The starting design is an 80-residue helical minibinder that lays its first two helices against its target, the large ribosomal subunit protein mL67 from Schizosaccharomyces.

Target sequence: MLEKNKYLYIFRHIQTNQVLLSQGNVLKKTALFQLPYPLQKPVAPNGMRPAKLRKDHWVPLLKVEFPNESMFQSVFMQLLNYRKYRSVQPLTSDLLKLPIPVRRRKIMRQEVPNTIADLADILNKEKFPENSVRLQLSDKSDSEYADWPPSVQIDSEEIKLSRGFREKTTVDEAR

Starting design: ETRLERVVDAIVIKYYKEIKAAGVSDDLADYIFDEALMEADGETEEEREREQVIYLREGLKANLPPDLFNRIFEEILKNQ

A model of the two together, with the target as the first chain:
Amino acid sequence: MLEKNKYLYIFRHIQTNQVLLSQGNVLKKTALFQLPYPLQKPVAPNGMRPAKLRKDHWVPLLKVEFPNESMFQSVFMQLLNYRKYRSVQPLTSDLLKLPIPVRRRKIMRQEVPNTIADLADILNKEKFPENSVRLQLSDKSDSEYADWPPSVQIDSEEIKLSRGFREKTTVDEAR
Amino acid sequence: ETRLERVVDAIVIKYYKEIKAAGVSDDLADYIFDEALMEADGETEEEREREQVIYLREGLKANLPPDLFNRIFEEILKNQ
């Protein structure tokens, strides 16, 4: 039975550089559960609402094509586990000295390089065939955060879509 | 890290004791600064930074005494 290739889609927030992992080329609201600070925190006394998903604020970071769904699922779950492991590590004394807004911003700044490094670490440990995993980045210099195994073929073309992983249509713009 | 982010971080560090003394909890402070980052929109970094400043002004003004708000926000604008 032929299996379709499976894609991992990783989004980056345009302002905070936080990272969201997705199984689809369109970001779903359930992806927000990956964020370390829940977006449904109690609102301020002045009635301001908590932040919510703005799909237009999440842009492509990278896309990975795996040979099959099984390999995709394995890497995807491991990547989530790396993020969870990192989230429960004790903070350094330098971070703990900072006011919460500053501390949070410094932690968020590390999400892109950390996620790319985690992905490469997983792929280096897996025994995928040479050139069987295709990686495409929105910014090719981001590949420099990690050393990639022979199984990874880095696409020469950057992802050119400004929002999401698919071209917008007239129907999409009307929504 | 943008220049605005460095300025804001430095100012938050400088003024945080006064912000807390004015009755702003850690959670409320986190919300005010997070709102500016998460909701700012624009095609360019400059446009998004201008919108961040607008959100910061509104959030800080609504939650701080006028004297403290004026000192903090004037310093943000001066060092931007």

The binder's Val12, Ile13, Tyr16 and Phe33 gather around a nonpolar stretch of the target, Pro99 to Val102, while its acidic side chains pair with target Arg54, Arg104, Arg105 and Arg109. All structures, and the effect of every change, are inferred from computer predictions rather than measured. Each variant is made from and compared with the working design, the best so far. Residues are the binder's unless assigned to the target.

Problem: Val12, in helix 1, rests on target Pro99 and Val102, while loop residues Thr2 and Gly42 graze target Arg109 and Arg163, respectively. What do T2V, V12I and G42Q do?

Solution: The variant ranks lower, and the model cannot place it reliably. Extra bulk at position 12 or a less flexible loop could be responsible.

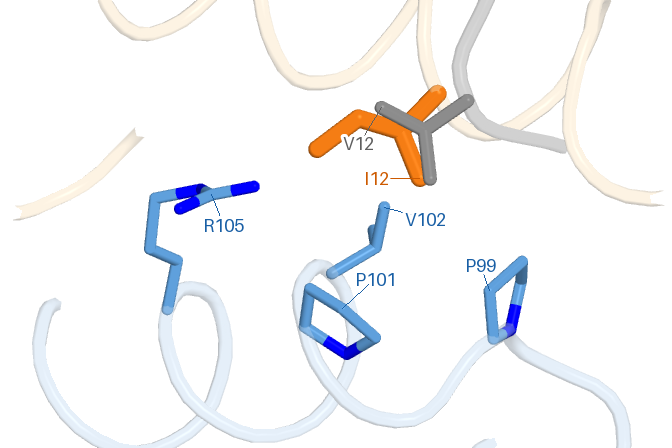
V12I beside target Pro99 and Val102, with the old side chain gray, the new one orange and target residues blue. These views use one predicted model apiece and draw its polar contacts as dashes; the discussion ignores those that don't recur across predictions.

Problem: Tyr16 lies against target Pro99 and Pro101, Glu1 brushes target Arg109, and Gln52 brushes target Gln15. How do E1L, Y16F and Q52E fare?

Solution: Predicted affinity falls, and no clear placement emerges. Phenylalanine keeps the ring and the other contacts are marginal, so the cause is unclear.

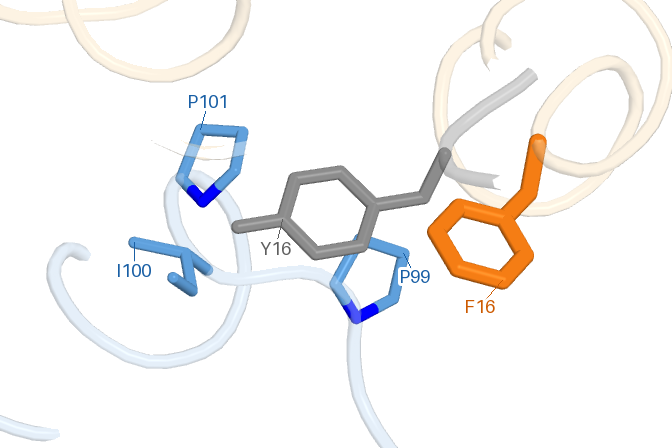
Y16F with target Pro99, Ile100 and Pro101.

Problem: Glu5 and Asp41 form salt bridges with target Arg109 and Arg54, and Tyr31 hydrogen-bonds to the target backbone at Met48 and Arg49. What follows from E5R, Y31V and D41K?

Solution: This variant comes out behind in the prediction, its position uncertain. Positive charges facing arginines plausibly turn attraction into repulsion.

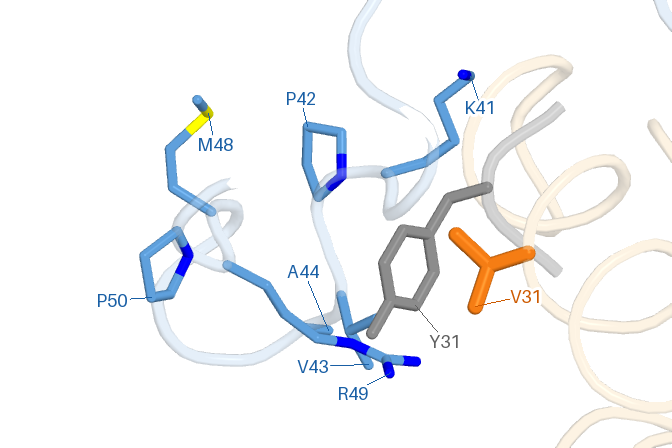
Y31V near target Ala44, Met48 and Arg49.

Problem: Asp9 and Asp30 pair with target Arg105 and Arg104, and Met38 leans on target His13 and Ala51. What about D9P, D30E and M38I?

Solution: By the model, binding is less likely, and the arrangement is unresolved. Proline is a reasonable suspect, since it removes a charge and may distort helix 1.

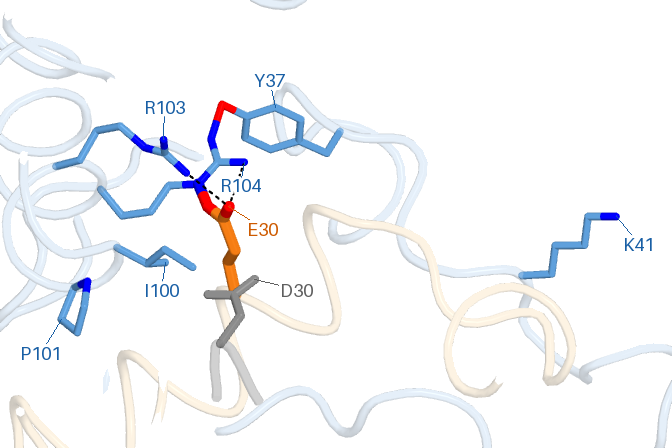
D30E beside target Ile100 and Arg104.

Problem: In helix 2, Asp34 pairs with target Arg104, while Asp27 and Ala29 lightly touch target Lys41 and Pro101. Where do D27N, A29K and D34H rank?

Solution: They rank lower, with no dependable structure for the complex. Removing acids and adding lysine may suit this basic surface poorly.

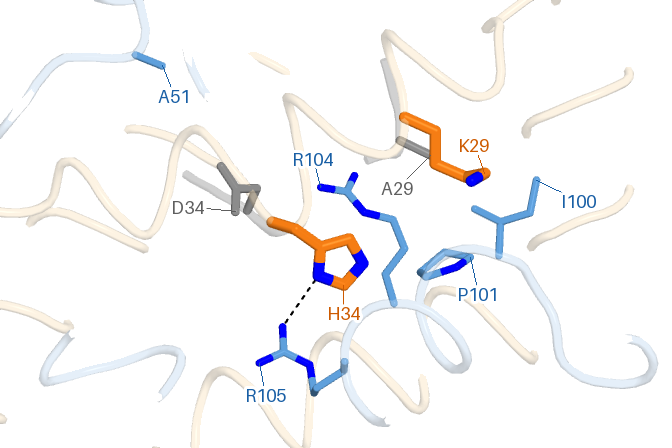
D34H and A29K near target Pro101 and Arg104.

Problem: Phe33 sits on target Pro101, Asp34 pairs with target Arg104, and Met38 contacts target His13, Ala51 and His57. What happens with F33Y, D34L and M38D?

Solution: Predicted affinity rises sharply, and this becomes the working design. The binder shifts: Tyr33 lies against target Arg105, Leu34 grazes target Thr16, and Asp38 makes a backbone hydrogen bond with target Arg54. Asp27 now pairs with target Arg104, though Asp30 loses its contact with target Ile100. The new seating may match the target's charges better, but no single change can take the credit.

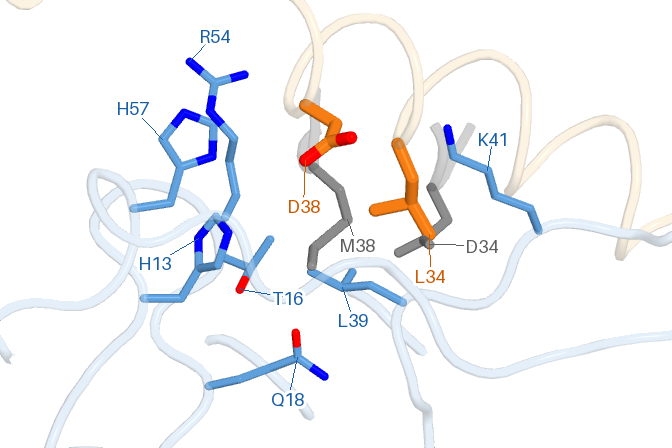
M38D and D34L among target His13, Thr16, Arg54 and His57.

Problem: Tyr16 now rests on target Pro99, Glu35 pairs with target Lys41, and loop residue Glu43 has no lasting partner. How do Y16F, E35D and E43L compare?

Solution: The variant ranks far lower and cannot be placed with confidence. The shorter aspartate might fail to reach the lysine.

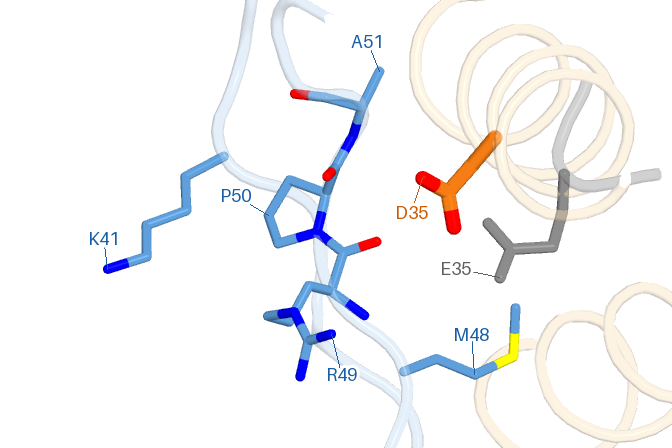
E35D near target Lys41 and Met48.

Problem: Val12 covers target Pro99 and Val102, Asp30 bridges to target Arg104 and Arg105, and Tyr31 lies along target Lys41. What do V12F, D30R and Y31R bring?

Solution: The set is predicted to be very damaging and yields no trustworthy complex. The new arginines probably repel the target's basic residues, and phenylalanine may crowd the nonpolar patch.

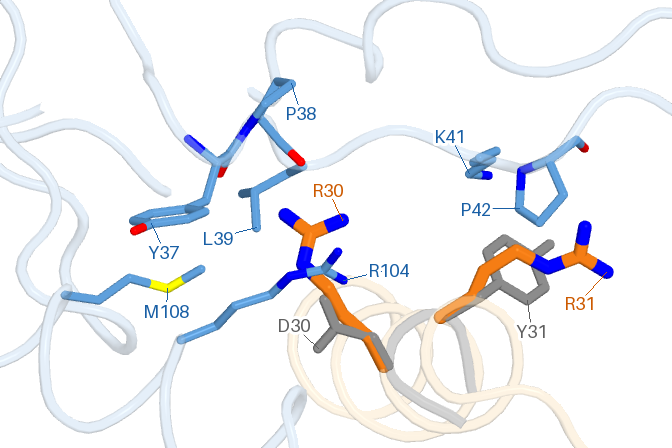
D30R and Y31R, overlaid on the earlier design's pose, near target Lys41 and Arg104.

Problem: Val12 sits on that same patch, Leu34 skims target Thr16, and Ala40 skims target Arg54 and His57. What is the effect of V12R, L34A and A40Q?

Solution: Predicted affinity falls steeply, leaving the contacts undefined. Arginine at position 12 seems a poor match for a nonpolar site with positive neighbors.

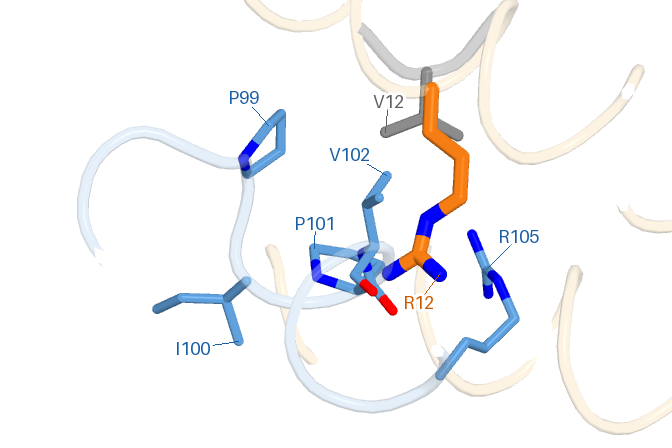
V12R, overlaid on the earlier design's pose, by target Pro99, Val102 and Arg105.

Problem: Tyr16 and Tyr31 lie against target Pro99 and Lys41, respectively. What happens when Y16D and Y31L replace both rings?

Solution: The variant comes out far ahead in the prediction, and both changes are carried forward. Asp16 still contacts target Pro99, while Leu31 only brushes target Leu39, Lys41 and Pro42. These contacts do not explain the gain, though added negative charge or reduced bulk may help.

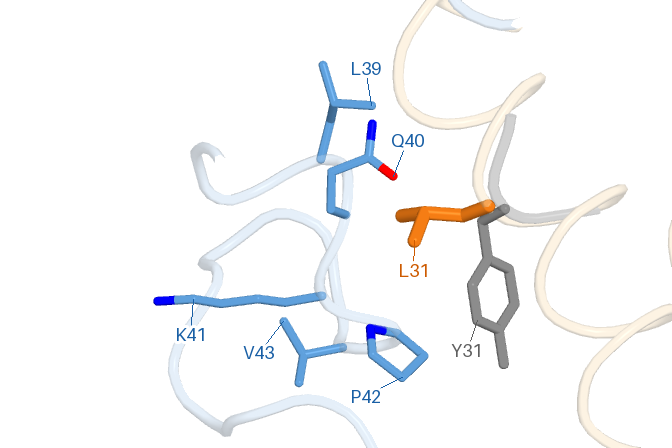
Y31L beside target Leu39, Lys41 and Pro42.

Problem: Val12 touches target Pro99, Pro101 and Val102, Leu31 keeps those light contacts, and Ala40 has a backbone hydrogen bond with target His57. How do V12P, L31E and A40P fare?

Solution: Binding is much less likely by the model, which finds no settled placement. Proline lacks an amide hydrogen and restricts the backbone, so it could disturb both helix 1 and the loop.

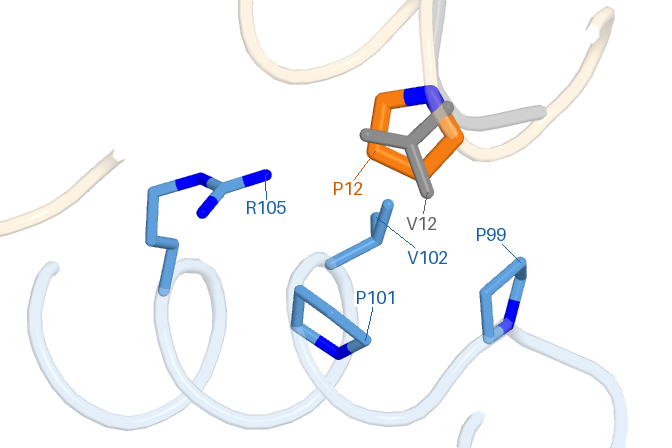
V12P facing target Pro99, Pro101 and Val102.

Problem: In helix 2, Asp26 nestles against target Ile100 and Pro101, and Glu39 just reaches target Arg54. What do D26W and E39W do?

Solution: They rank far lower, with the interface unresolved. Tryptophan may be too large here, and both changes remove negative charge.

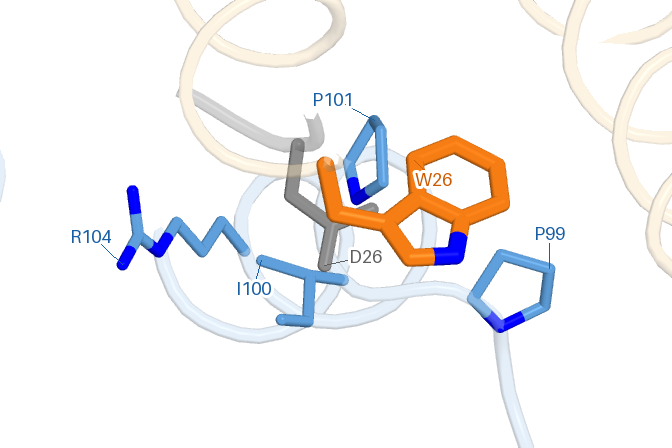
D26W next to target Ile100 and Pro101.

Problem: Leu37 in helix 2 contacts target Gln15, and Arg48 in helix 3 contacts target Ile14. What comes of L37Y and R48A?

Solution: The pair comes out far behind in the prediction, without a reliable fit. A ring may crowd this target loop, or alanine may be too short to reach it.

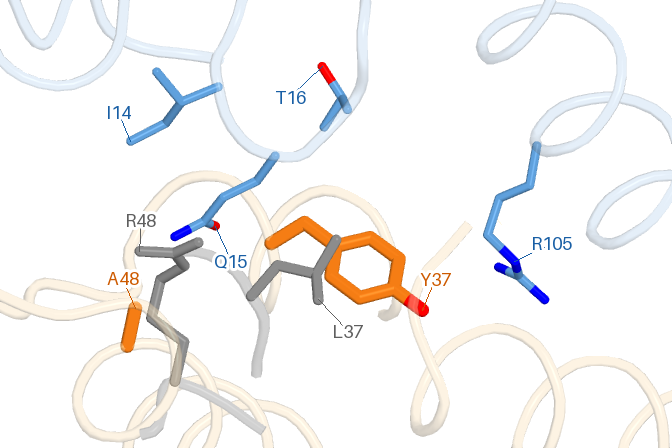
L37Y and R48A by target Ile14 and Gln15.

Problem: Asp26 meets target Ile100 and Pro101, Leu31 skims the target around Lys41, and Asp38 has its backbone bond with target Arg54. Where do D26S, L31Y and D38A lead?

Solution: Predicted affinity drops a long way, and the binder's position is uncertain. The lost acids or the restored tyrosine could each contribute.

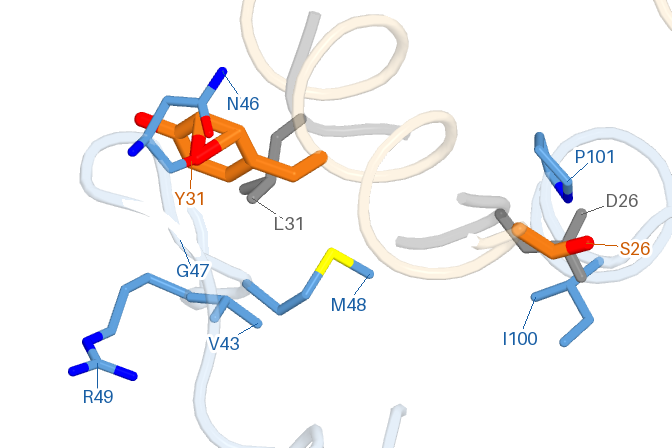
L31Y and D26S with target Met48, Arg49, Ile100 and Pro101.

Problem: Leu37 rests on target Gln15, while Arg57 in helix 3 and Ile76 in helix 4 make no consistent target contact. What about L37I, R57K and I76F?

Solution: The changes are predicted to be advantageous and enter the working design. Ile37 stays on target Gln15, and Ala40 gains a backbone hydrogen bond with target Arg54, while Glu1 and Val12 ease away from target Arg109 and Pro101. A subtle reseating may explain the gain, but which change drives it is unknown.

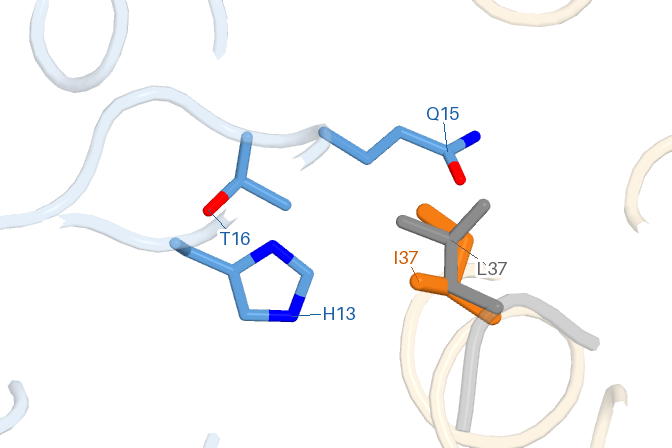
L37I beside target His13, Gln15 and Thr16.

Problem: Glu1 grazes target Lys106 and Arg109. Asp38 and Asp41 engage target Arg54 through a backbone bond and a salt bridge, though Asp41 also lies near the like-charged target Asp56. How do E1Y, D38P and D41S rank?

Solution: The variant ranks far lower, with no convincing placement. Losing the salt bridge and constraining the backbone probably outweigh any relief from repulsion.

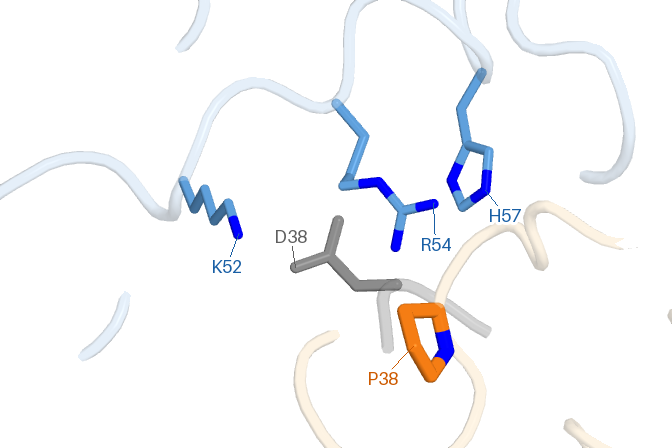
D38P, overlaid on the earlier design's pose, near target Lys52, Arg54 and His57.

The best design overall carries Y16D, Y31L, F33Y, D34L, L37I, M38D, R57K and I76F. It ranks far higher than the start, and its interface is predicted with confidence.

Final design: ETRLERVVDAIVIKYDKEIKAAGVSDDLADLIYLEAIDEADGETEEEREREQVIYLKEGLKANLPPDLFNRIFEEFLKNQ

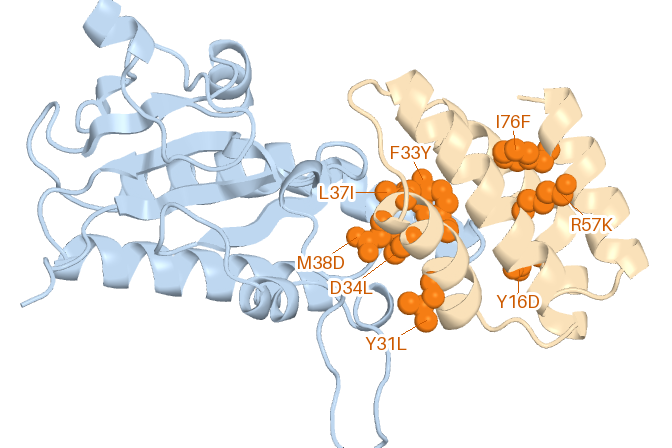
The final complex, with the target pale blue, the binder pale orange and side chains that differ from the start as orange spheres.

Against this target, the predictions favor an acidic binder with compact nonpolar contacts. Glu5, Asp9 and Asp41 pair with target Arg109, Arg105 and Arg54, respectively, while Asp27 and Asp30 share target Arg104. Val12 and Ile13 cover target Pro99 and Val102, with the short acids Asp16 and Asp26 along the same stretch.

In helix 2, the favored arrangement puts Tyr33 against target Arg105, and aliphatic Leu31, Leu34 and Ile37 against target Pro38, Leu39 and Gln15. Asp38 and Ala40 make backbone hydrogen bonds around target Arg54 and His57, and the long Arg48 reaches target Ile14.

Because the changes come in groups, preferences at single positions remain inferences. The predictions argue against adding positive charge opposite the target's arginines, placing large rings at positions 12, 26 or 37, and putting proline in the contacting helices or the loop after helix 2.